Reshaping a nanobody against barstar

The surface this nanobody covers on its target, a barstar (barnase inhibitor) from Lachnospiraceae, takes in a helix rich in charged residues, nearby loops and a C-terminal strand bearing aromatic side chains. All structures and binding changes here come from computation, not experiment.

Target sequence: MKNVLLSADGDIKVYSVPDIVEKNLEKIADEFSFEGGLFDVEDFIDWLNKYKYPYKKSVYIETIGCVGDVDELPDQYKNCKWYNF

Starting nanobody: DVQLVESGGGLVQAGGSLRVSCAASGRTSRVDGMGWFRQAPGKEREFVAAIDLNFGSTYYADSVKGRFTISRDSAKNTVYLQMNSLKPEDTAVYYCAATRLHVNRNTLEEDDFSYWGQGTQVTVSS

Predicted starting complex, target first:
């Protein structure tokens, strides 16, 4: 499990996801986005947990809020992969 | 879709300089990062430089740090790689790449970039 940052033009949310999801974050998030659905972070996580990885579930960690620069991220999250829907 | 077109490659003497460019077209509003990879004959493709198009942060491979500079235009549709103090080991095909991820030290692998150009040859003669 690894932490990733997810946002949809709003608050940045931290989720713990399977290593394979973190490794392929762009491709998996793009797959969800291109299917024509509404794009919020919770919908993506629900889709992962129900249809892609039901036995190794992604979990909410916390909400960071918005940042104006990458240096405003907490140190523990500064090198997490970050996808904006 | 995003299409990437490299230009500016060529032959240059060691110690010389060269600038390569990458123009992005198509759905560029979905692109948050752009960068350069290179592949020398018989070697795996390796990371060279990347830039976050929203925050402007830049990242470089140790082998090019201080010699190469990545930059972008004001419209963020074109990135440049200025290559100074060129060495024969810089000889490679240089590929432009793009990603929807924000760029940091953990997003510099080939698998983090979904969009690729066809490459431009850079040859550094001794």
């Amino acid at each position: 499990m690894k932490n990733v940052l997810l946002s949809a033009d709003g608050d940045i949310k931290v989720y713990s996801v399977p290593d394979i999801v973190e490794k392929n974050l762009e491709k998996i998030a793009d797959e969800f986005s291109f299917e024509g659905g509404l794009f919020d972070v919770e919908d993506f996580i629900d889709w992962l947990n129900k249809y892609k990885y039901p036995y190794k579930k992604s979990v909410y960690i916390e909400t960071i809020g918005c940042v104006g620069d990458v240096d405003e991220l907490p140190d523990q999250y500064k090198n997490c992969k970050w996808y904006n829907f | 879709d995003v299409q990437l077109v490299e230009s500016g490659g060529g032959l240059v003497q060691a110690g010389g300089s060269l600038r390569v460019s990458c123009a992005a077209s198509g759905r560029t509003s979905r692109v948050d990062g752009m960068g350069w990879f290179r592949q020398a004959p018989g070697k795996e493709r390796e990371f060279v430089a990347a830039i976050d198009l929203n925050f402007g942060s830049t990242y470089y491979a140790d082998s090019v740090k201080g010699r190469f500079t990545i930059s972008r235009d004001s419209a963020k549709n074109t990135v440049y790689l200025q290559m100074n103090s060129l060495k024969p080991e810089d000889t490679a095909v240089y590929y432009c790449a793009a990603t929807r991820l924000h760029v940091n030290r953990n997003t510099l692998e080939e698998d983090d970039f979904s969009y690729w150009g066809q490459g431009t040859q850079v040859t550094v003669s001794s």

Numbering runs sequentially along each chain, not by an antibody scheme. Each step changes the current lead, initially the starting nanobody, and is compared with it.

What does T107P/S114R/Y115R do? In the binder's CDR3, Thr107 rests against target Lys81, Ser114 hydrogen-bonds to target Glu26, and Tyr115 grazes target Glu26 and Asp30.

Result: The variant is predicted to bind more weakly. Arg114 forms a salt bridge with target Asp30 and Arg115 with Glu26, but Pro107 leaves Lys81, and binder Arg105 sits near the like-charged target Lys78. The new bridges apparently cannot offset the costs.

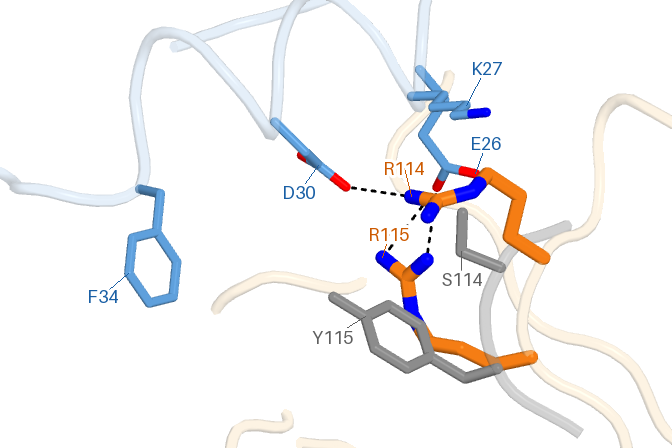
S114R and Y115R beside target Glu26, Lys27 and Asp30, with old side chains gray, new ones orange and target residues blue. Here and below, any dashes link polar atoms that lie close in one sampled model; the text counts only contacts that most of the models share.

How does N106G/D111E fare? In CDR3, Asn106 hydrogen-bonds to the backbone of target Asn79, while Asp111 only brushes target Lys23 and Lys27.

Result: Predicted binding is about the same, and the lead stays. Gly106 loses the bond, but Glu111 reaches Lys23 and binder Asn104 bonds to the backbone of target Lys78, perhaps compensating.

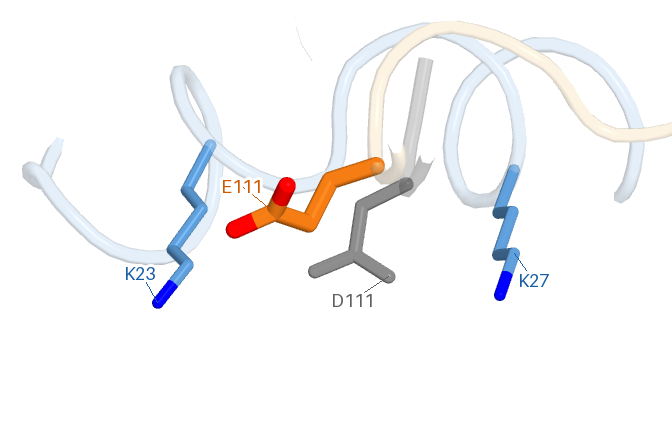
D111E beside target Lys23 and Lys27.

What about D112H/Y115R? Asp112 in CDR3 forms a salt bridge with target Lys81, and Tyr115 lies at the interface's edge.

Result: Predicted binding is weaker. Arg115 pairs with target Glu26 and Asp30, but His112 gives up the Lys81 bridge, and binder Thr99 and Asn106 lose hydrogen bonds. Those losses probably outweigh the gains.

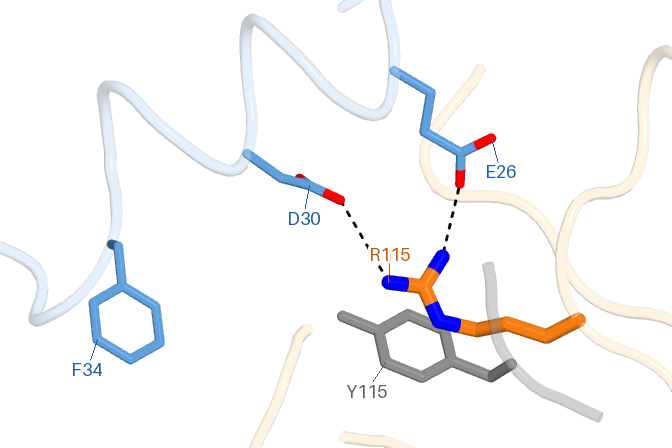
Y115R beside target Glu26, Asp30 and Phe34.

What happens with L101F/R105S? Leu101 in CDR3 nestles among target Leu25, Glu26 and Tyr83, while Arg105 skims target Asn79.

Result: The design is predicted to bind much more weakly, with no reliable placement on the target. Phenylalanine may be too bulky for leucine's niche, though Ser105 could contribute.

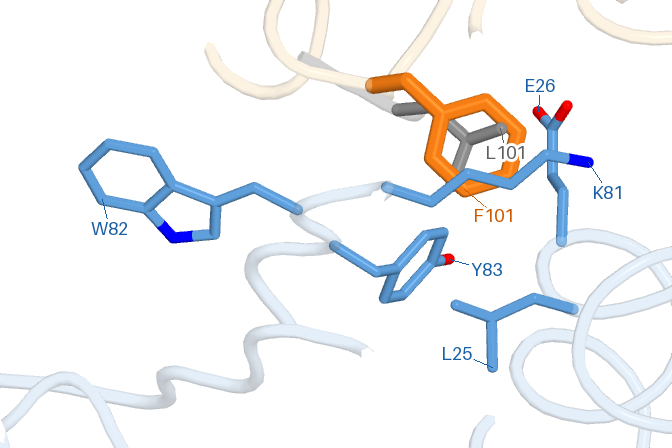
L101F among target Leu25, Glu26 and Tyr83.

And L101D/D111P? This replaces the same leucine, along with the aspartate near target Lys23 and Lys27.

Result: Binding is predicted to be far weaker, and the complex is uncertain. Asp101 would put a negative charge in a partly greasy site beside target Glu26, while proline may distort the loop.

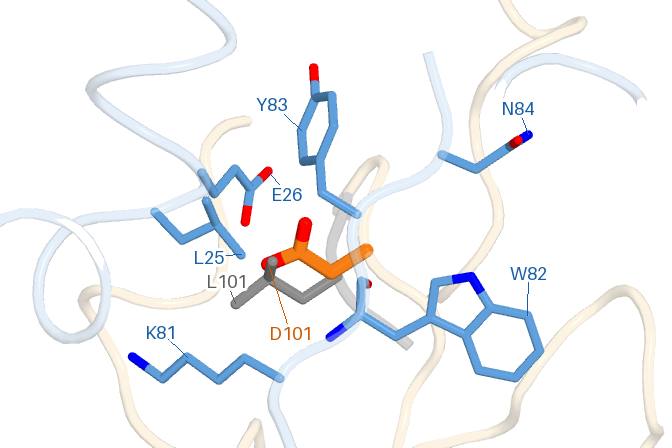
L101D among target Leu25, Glu26 and Tyr83.

What comes of D32K/R100K? Asp32 in CDR1 grazes target Asn84. Arg100 in CDR3 forms a salt bridge with target Asp30, and both contacts and hydrogen-bonds to Glu26 and Tyr83, with another bond to the Asn84 backbone.

Result: This variant is predicted to bind more tightly and becomes the current lead. Lys100 keeps the Asp30 bridge, its backbone bond to Glu26 and contact with Tyr83, but drops the other hydrogen bonds. Lys32 stays peripheral. The contacts don't explain the gain, though removing an acid near an acidic helix might help.

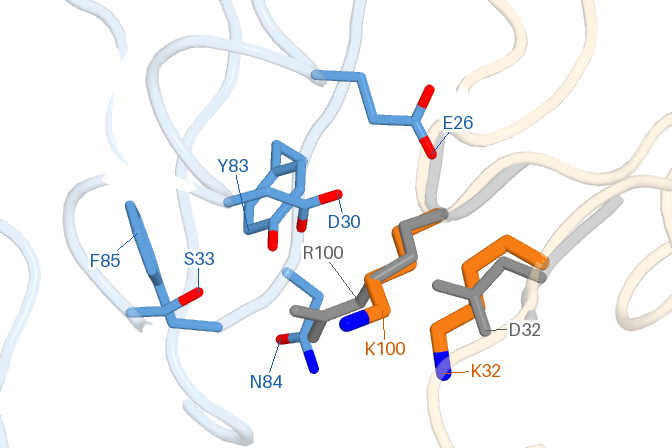
R100K and D32K near target Glu26, Asp30, Tyr83 and Asn84.

Where does K100R/N104S/S114A take the design? Lys100 pairs with target Asp30, and Ser114 bonds to target Glu26. Asn104 in CDR3 lies against target Asn79 and hydrogen-bonds to the Cys80 backbone.

Result: Much weaker binding is predicted, without a dependable pose. Ser104 may be too short to reach Cys80, but the three changes cannot be separated.

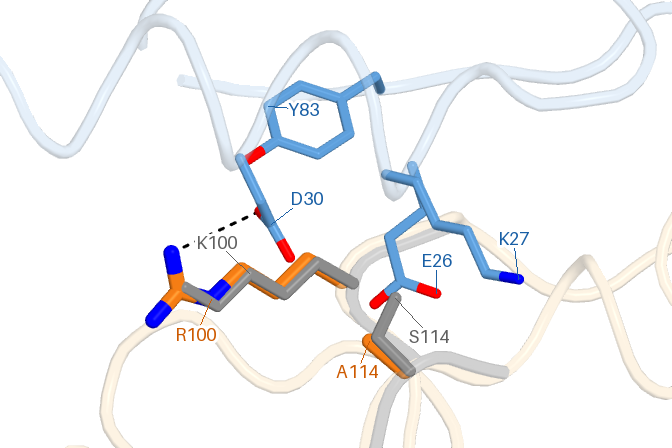
K100R and S114A near target Glu26, Asp30 and Tyr83.

What is the effect of F55L/A98T? Phe55 in CDR2 covers target Asp69, Val70 and Trp82, while Ala98 in CDR3 just reaches target Glu26.

Result: The pair is predicted to bind more weakly. Leu55 retains only Val70, Thr98 makes no lasting contact, and binder residues 99, 114 and 115 lose hydrogen bonds to the target helix. Leucine probably covers this patch less well than a flat ring.

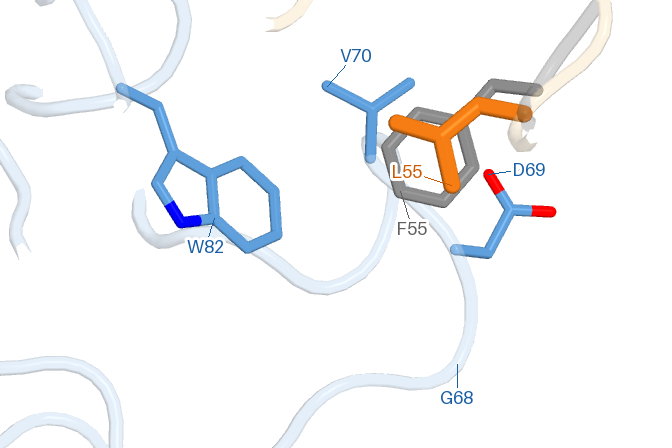
F55L beside target Asp69, Val70 and Trp82.

How about R30Q/N106Q? In the current lead, CDR1's Arg30 touches target Phe85 and bonds to its backbone, and Asn106 does likewise with target Asn79.

Result: Predicted binding weakens. Gln30 makes only glancing contact, and Gln106 touches Asn79 without the bond. Losing both backbone bonds is a plausible cause.

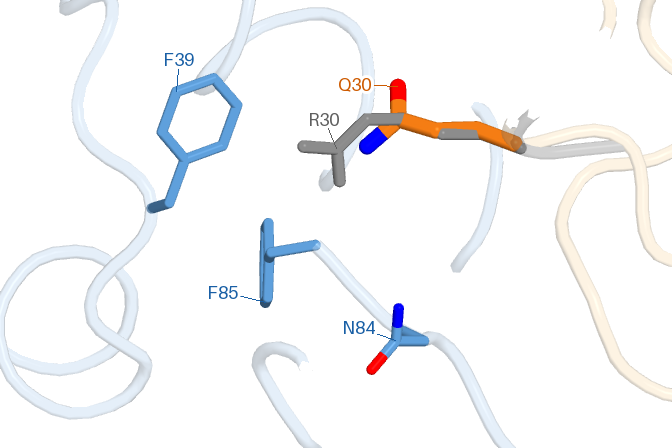
R30Q beside target Asn84 and Phe85.

What follows from S57N/Y115V? Ser57 in CDR2 brushes target Val70, and Tyr115 now hydrogen-bonds to target Asp30.

Result: The design is predicted to bind more tightly, so both changes carry forward. Asn57 remains marginal, Val115 has no persistent target contact, and binder Asp111 loses a salt bridge to target Lys27. Nothing in these contacts accounts for the improvement.

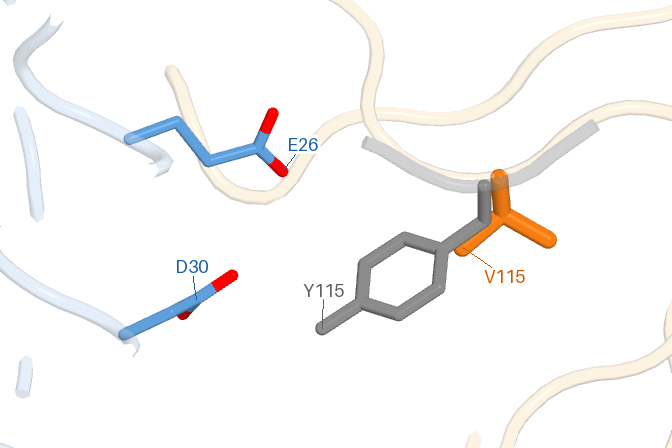
Y115V near target Glu26 and Asp30.

What does F55V/T99H/N104Y bring? Phe55 spans target Gly68 to Val70 and Trp82, CDR3's Thr99 bonds to target Glu26, and Asn104 bonds to the target's Cys80 backbone.

Result: It is predicted to bind far more weakly, with no trustworthy pose. Three separate contact points change at once, and any could be responsible.

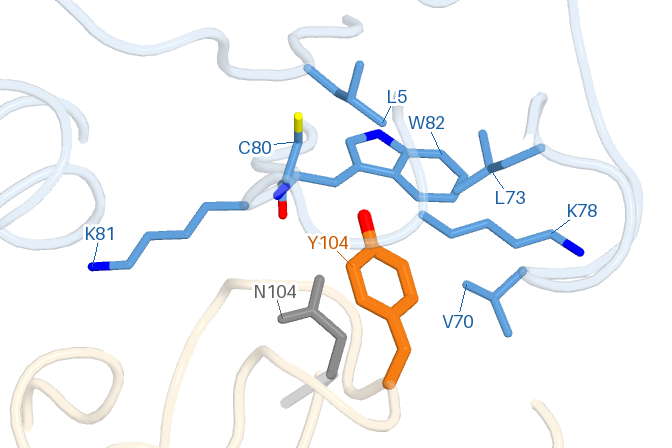
N104Y near target Val70, Leu73, Cys80 and Trp82.

How does the target take K100D/L101S? Lys100 pairs with target Asp30, and Leu101 sits against target Leu25 and Tyr83.

Result: Predicted binding is much weaker, and the placement is unreliable. Asp100 would likely be repelled by target Glu26 and Asp30, while serine offers little of leucine's nonpolar surface.

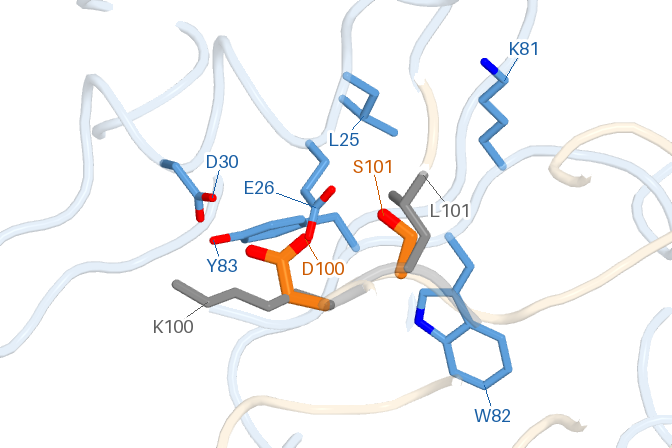
K100D and L101S, laid onto the earlier design's pose, near target Leu25, Glu26, Asp30 and Tyr83.

What happens under N104A/T107N? Asn104 holds the target's Cys80 backbone, and Thr107 leans on target Lys81.

Result: The variant is predicted to bind much more weakly, and its position is unresolved. Alanine has no side-chain hydrogen bond to offer, a likely cost, although Asn107 may matter too.

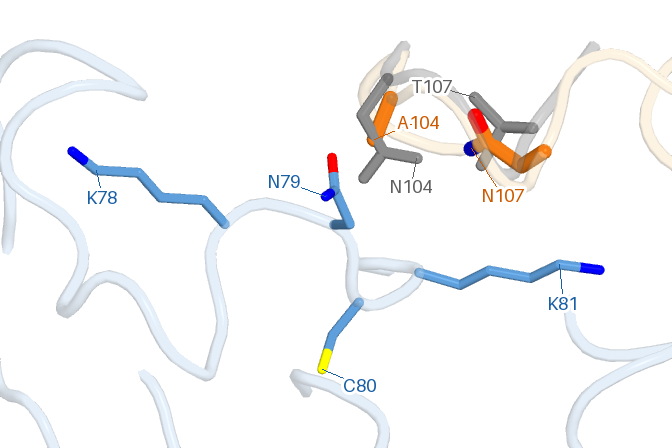
N104A and T107N along target Lys78 to Lys81.

And F55Y/L101K? These replace the binder's nonpolar contacts with target Val70 and Trp82, and with Leu25 and Tyr83, respectively.

Result: Far weaker binding is predicted, with no credible pose. Burying lysine's charge is a plausible penalty, so tyrosine's own effect stays unknown.

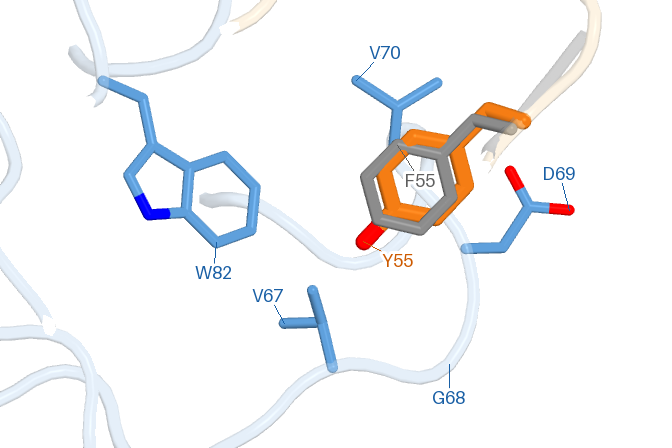
F55Y, laid onto the earlier design's pose, near target Asp69, Val70 and Trp82.

What does N54I/D111E/S114G do? Asn54 in CDR2 has no regular target contact, Asp111 now forms a salt bridge with target Lys23, and Ser114 bonds to target Glu26 through backbone and side chain.

Result: This design is predicted to bind more tightly and becomes the current lead. Ile54 makes no lasting contact, Glu111 lies against Lys23 without a bridge, and Gly114 only skims Glu26. The contacts leave the gain unexplained; a shift in loop shape is one possibility.

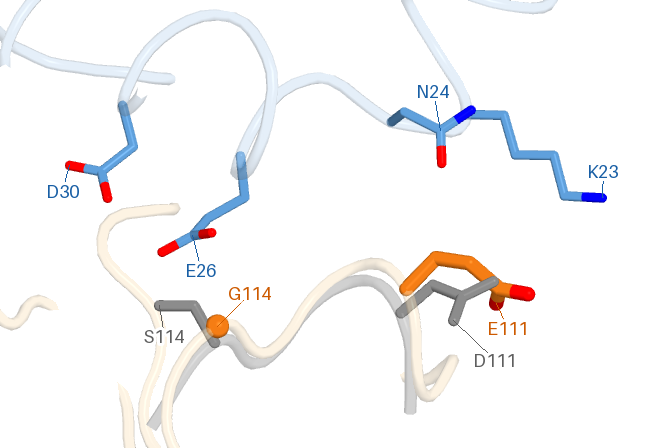
D111E and S114G near target Lys23 and Glu26.

How does H102S/N104T compare? His102 in CDR3 lies against target Trp82, their backbones hydrogen-bonded, while Asn104 bonds to the target's Cys80 backbone.

Result: It is predicted to bind much more weakly. Ser102 keeps both kinds of Trp82 contact, and Thr104 bonds to the backbone of target Asn79 instead. The shifted bond or the missing histidine ring may be responsible.

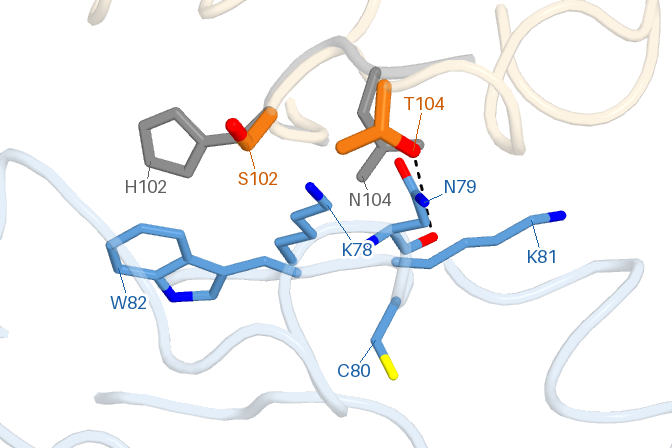
N104T and H102S beside target Asn79, Cys80 and Trp82.

What about N104L/R105S? Both old residues touch target Asn79, and Asn104 also supplies the Cys80 bond.

Result: Predicted binding is far weaker. Leu104 contacts target Val70, Leu73 and Trp82, Ser105 scarcely reaches Asn79, and binder Asn106 and Thr107 lose their bond to Asn79 and contact with Lys81. Extra hydrophobic contact seems a poor trade for this polar network.

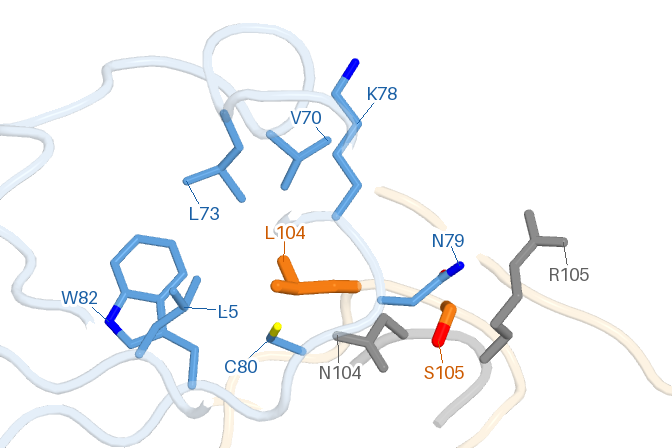
N104L and R105S near target Val70, Leu73, Asn79 and Trp82.

What comes of K100R/H102S? Lys100 engages target Glu26, Asp30 and Tyr83, and His102 adjoins target Trp82.

Result: The pair is predicted to bind much more weakly. Arg100 keeps Asp30 and Tyr83 but loses Glu26, while Ser102 preserves the Trp82 contacts. Both Ser102 variants fare poorly, hinting that the ring matters, though neither isolates it.

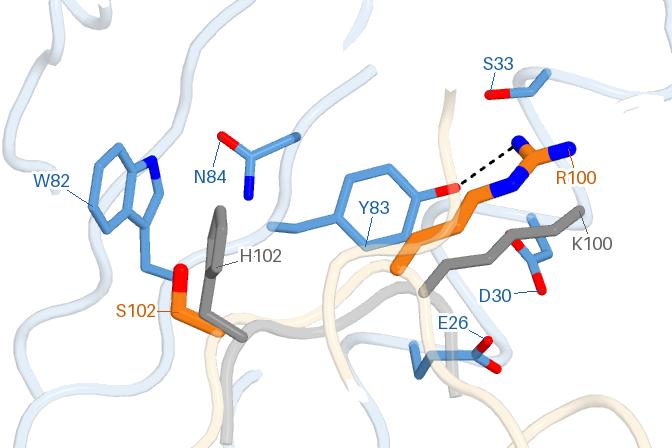
K100R and H102S near target Glu26, Asp30, Trp82 and Tyr83.

How does L101I/H102F fare? Leu101 meets target Leu25, Glu26 and Tyr83, and His102 meets target Trp82.

Result: Much weaker binding is predicted, with no settled pose. Isoleucine branches closer to the backbone and phenylalanine lacks histidine's polar nitrogens, so exact shape or polarity may count here.

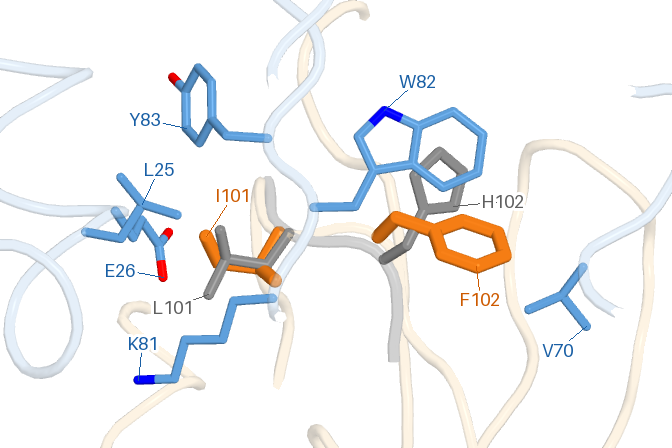
L101I and H102F near target Leu25, Trp82 and Tyr83.

The best design overall carries D32K/N54I/S57N/R100K/D111E/S114G/Y115V. It is predicted to bind much more tightly than the start, with a confidently modelled interface.

Final nanobody: DVQLVESGGGLVQAGGSLRVSCAASGRTSRVKGMGWFRQAPGKEREFVAAIDLIFGNTYYADSVKGRFTISRDSAKNTVYLQMNSLKPEDTAVYYCAATKLHVNRNTLEEEDFGVWGQGTQVTVSS

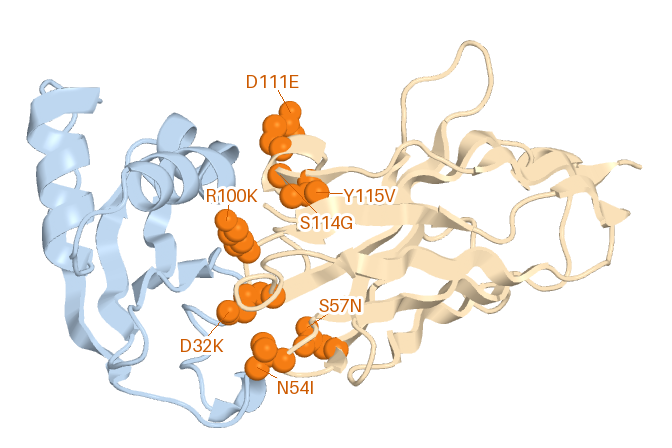
The whole final complex, with the target pale blue, the binder pale orange and side chains that differ from the start as orange spheres.

What does this target want? The predictions favor a preserved CDR3 core: a positive side chain at 100, lysine in the best design, for target Asp30; leucine at 101 against target Leu25 and Tyr83; histidine at 102 along target Trp82; and asparagine at 104 bonding to the target's Cys80 backbone. Supporting these are binder Phe55 over target Val70 and Trp82, Asn106 at target Asn79, and Thr107 and an acidic 112 at target Lys81.

The predictions disfavor replacing binder residues 55, 101, 102 or 104, an acid at 100, and arginine at 115 despite its salt bridges. Apart from Lys100, the retained changes lie at the interface's margins. Every change is tested in company, so these preferences remain inferences.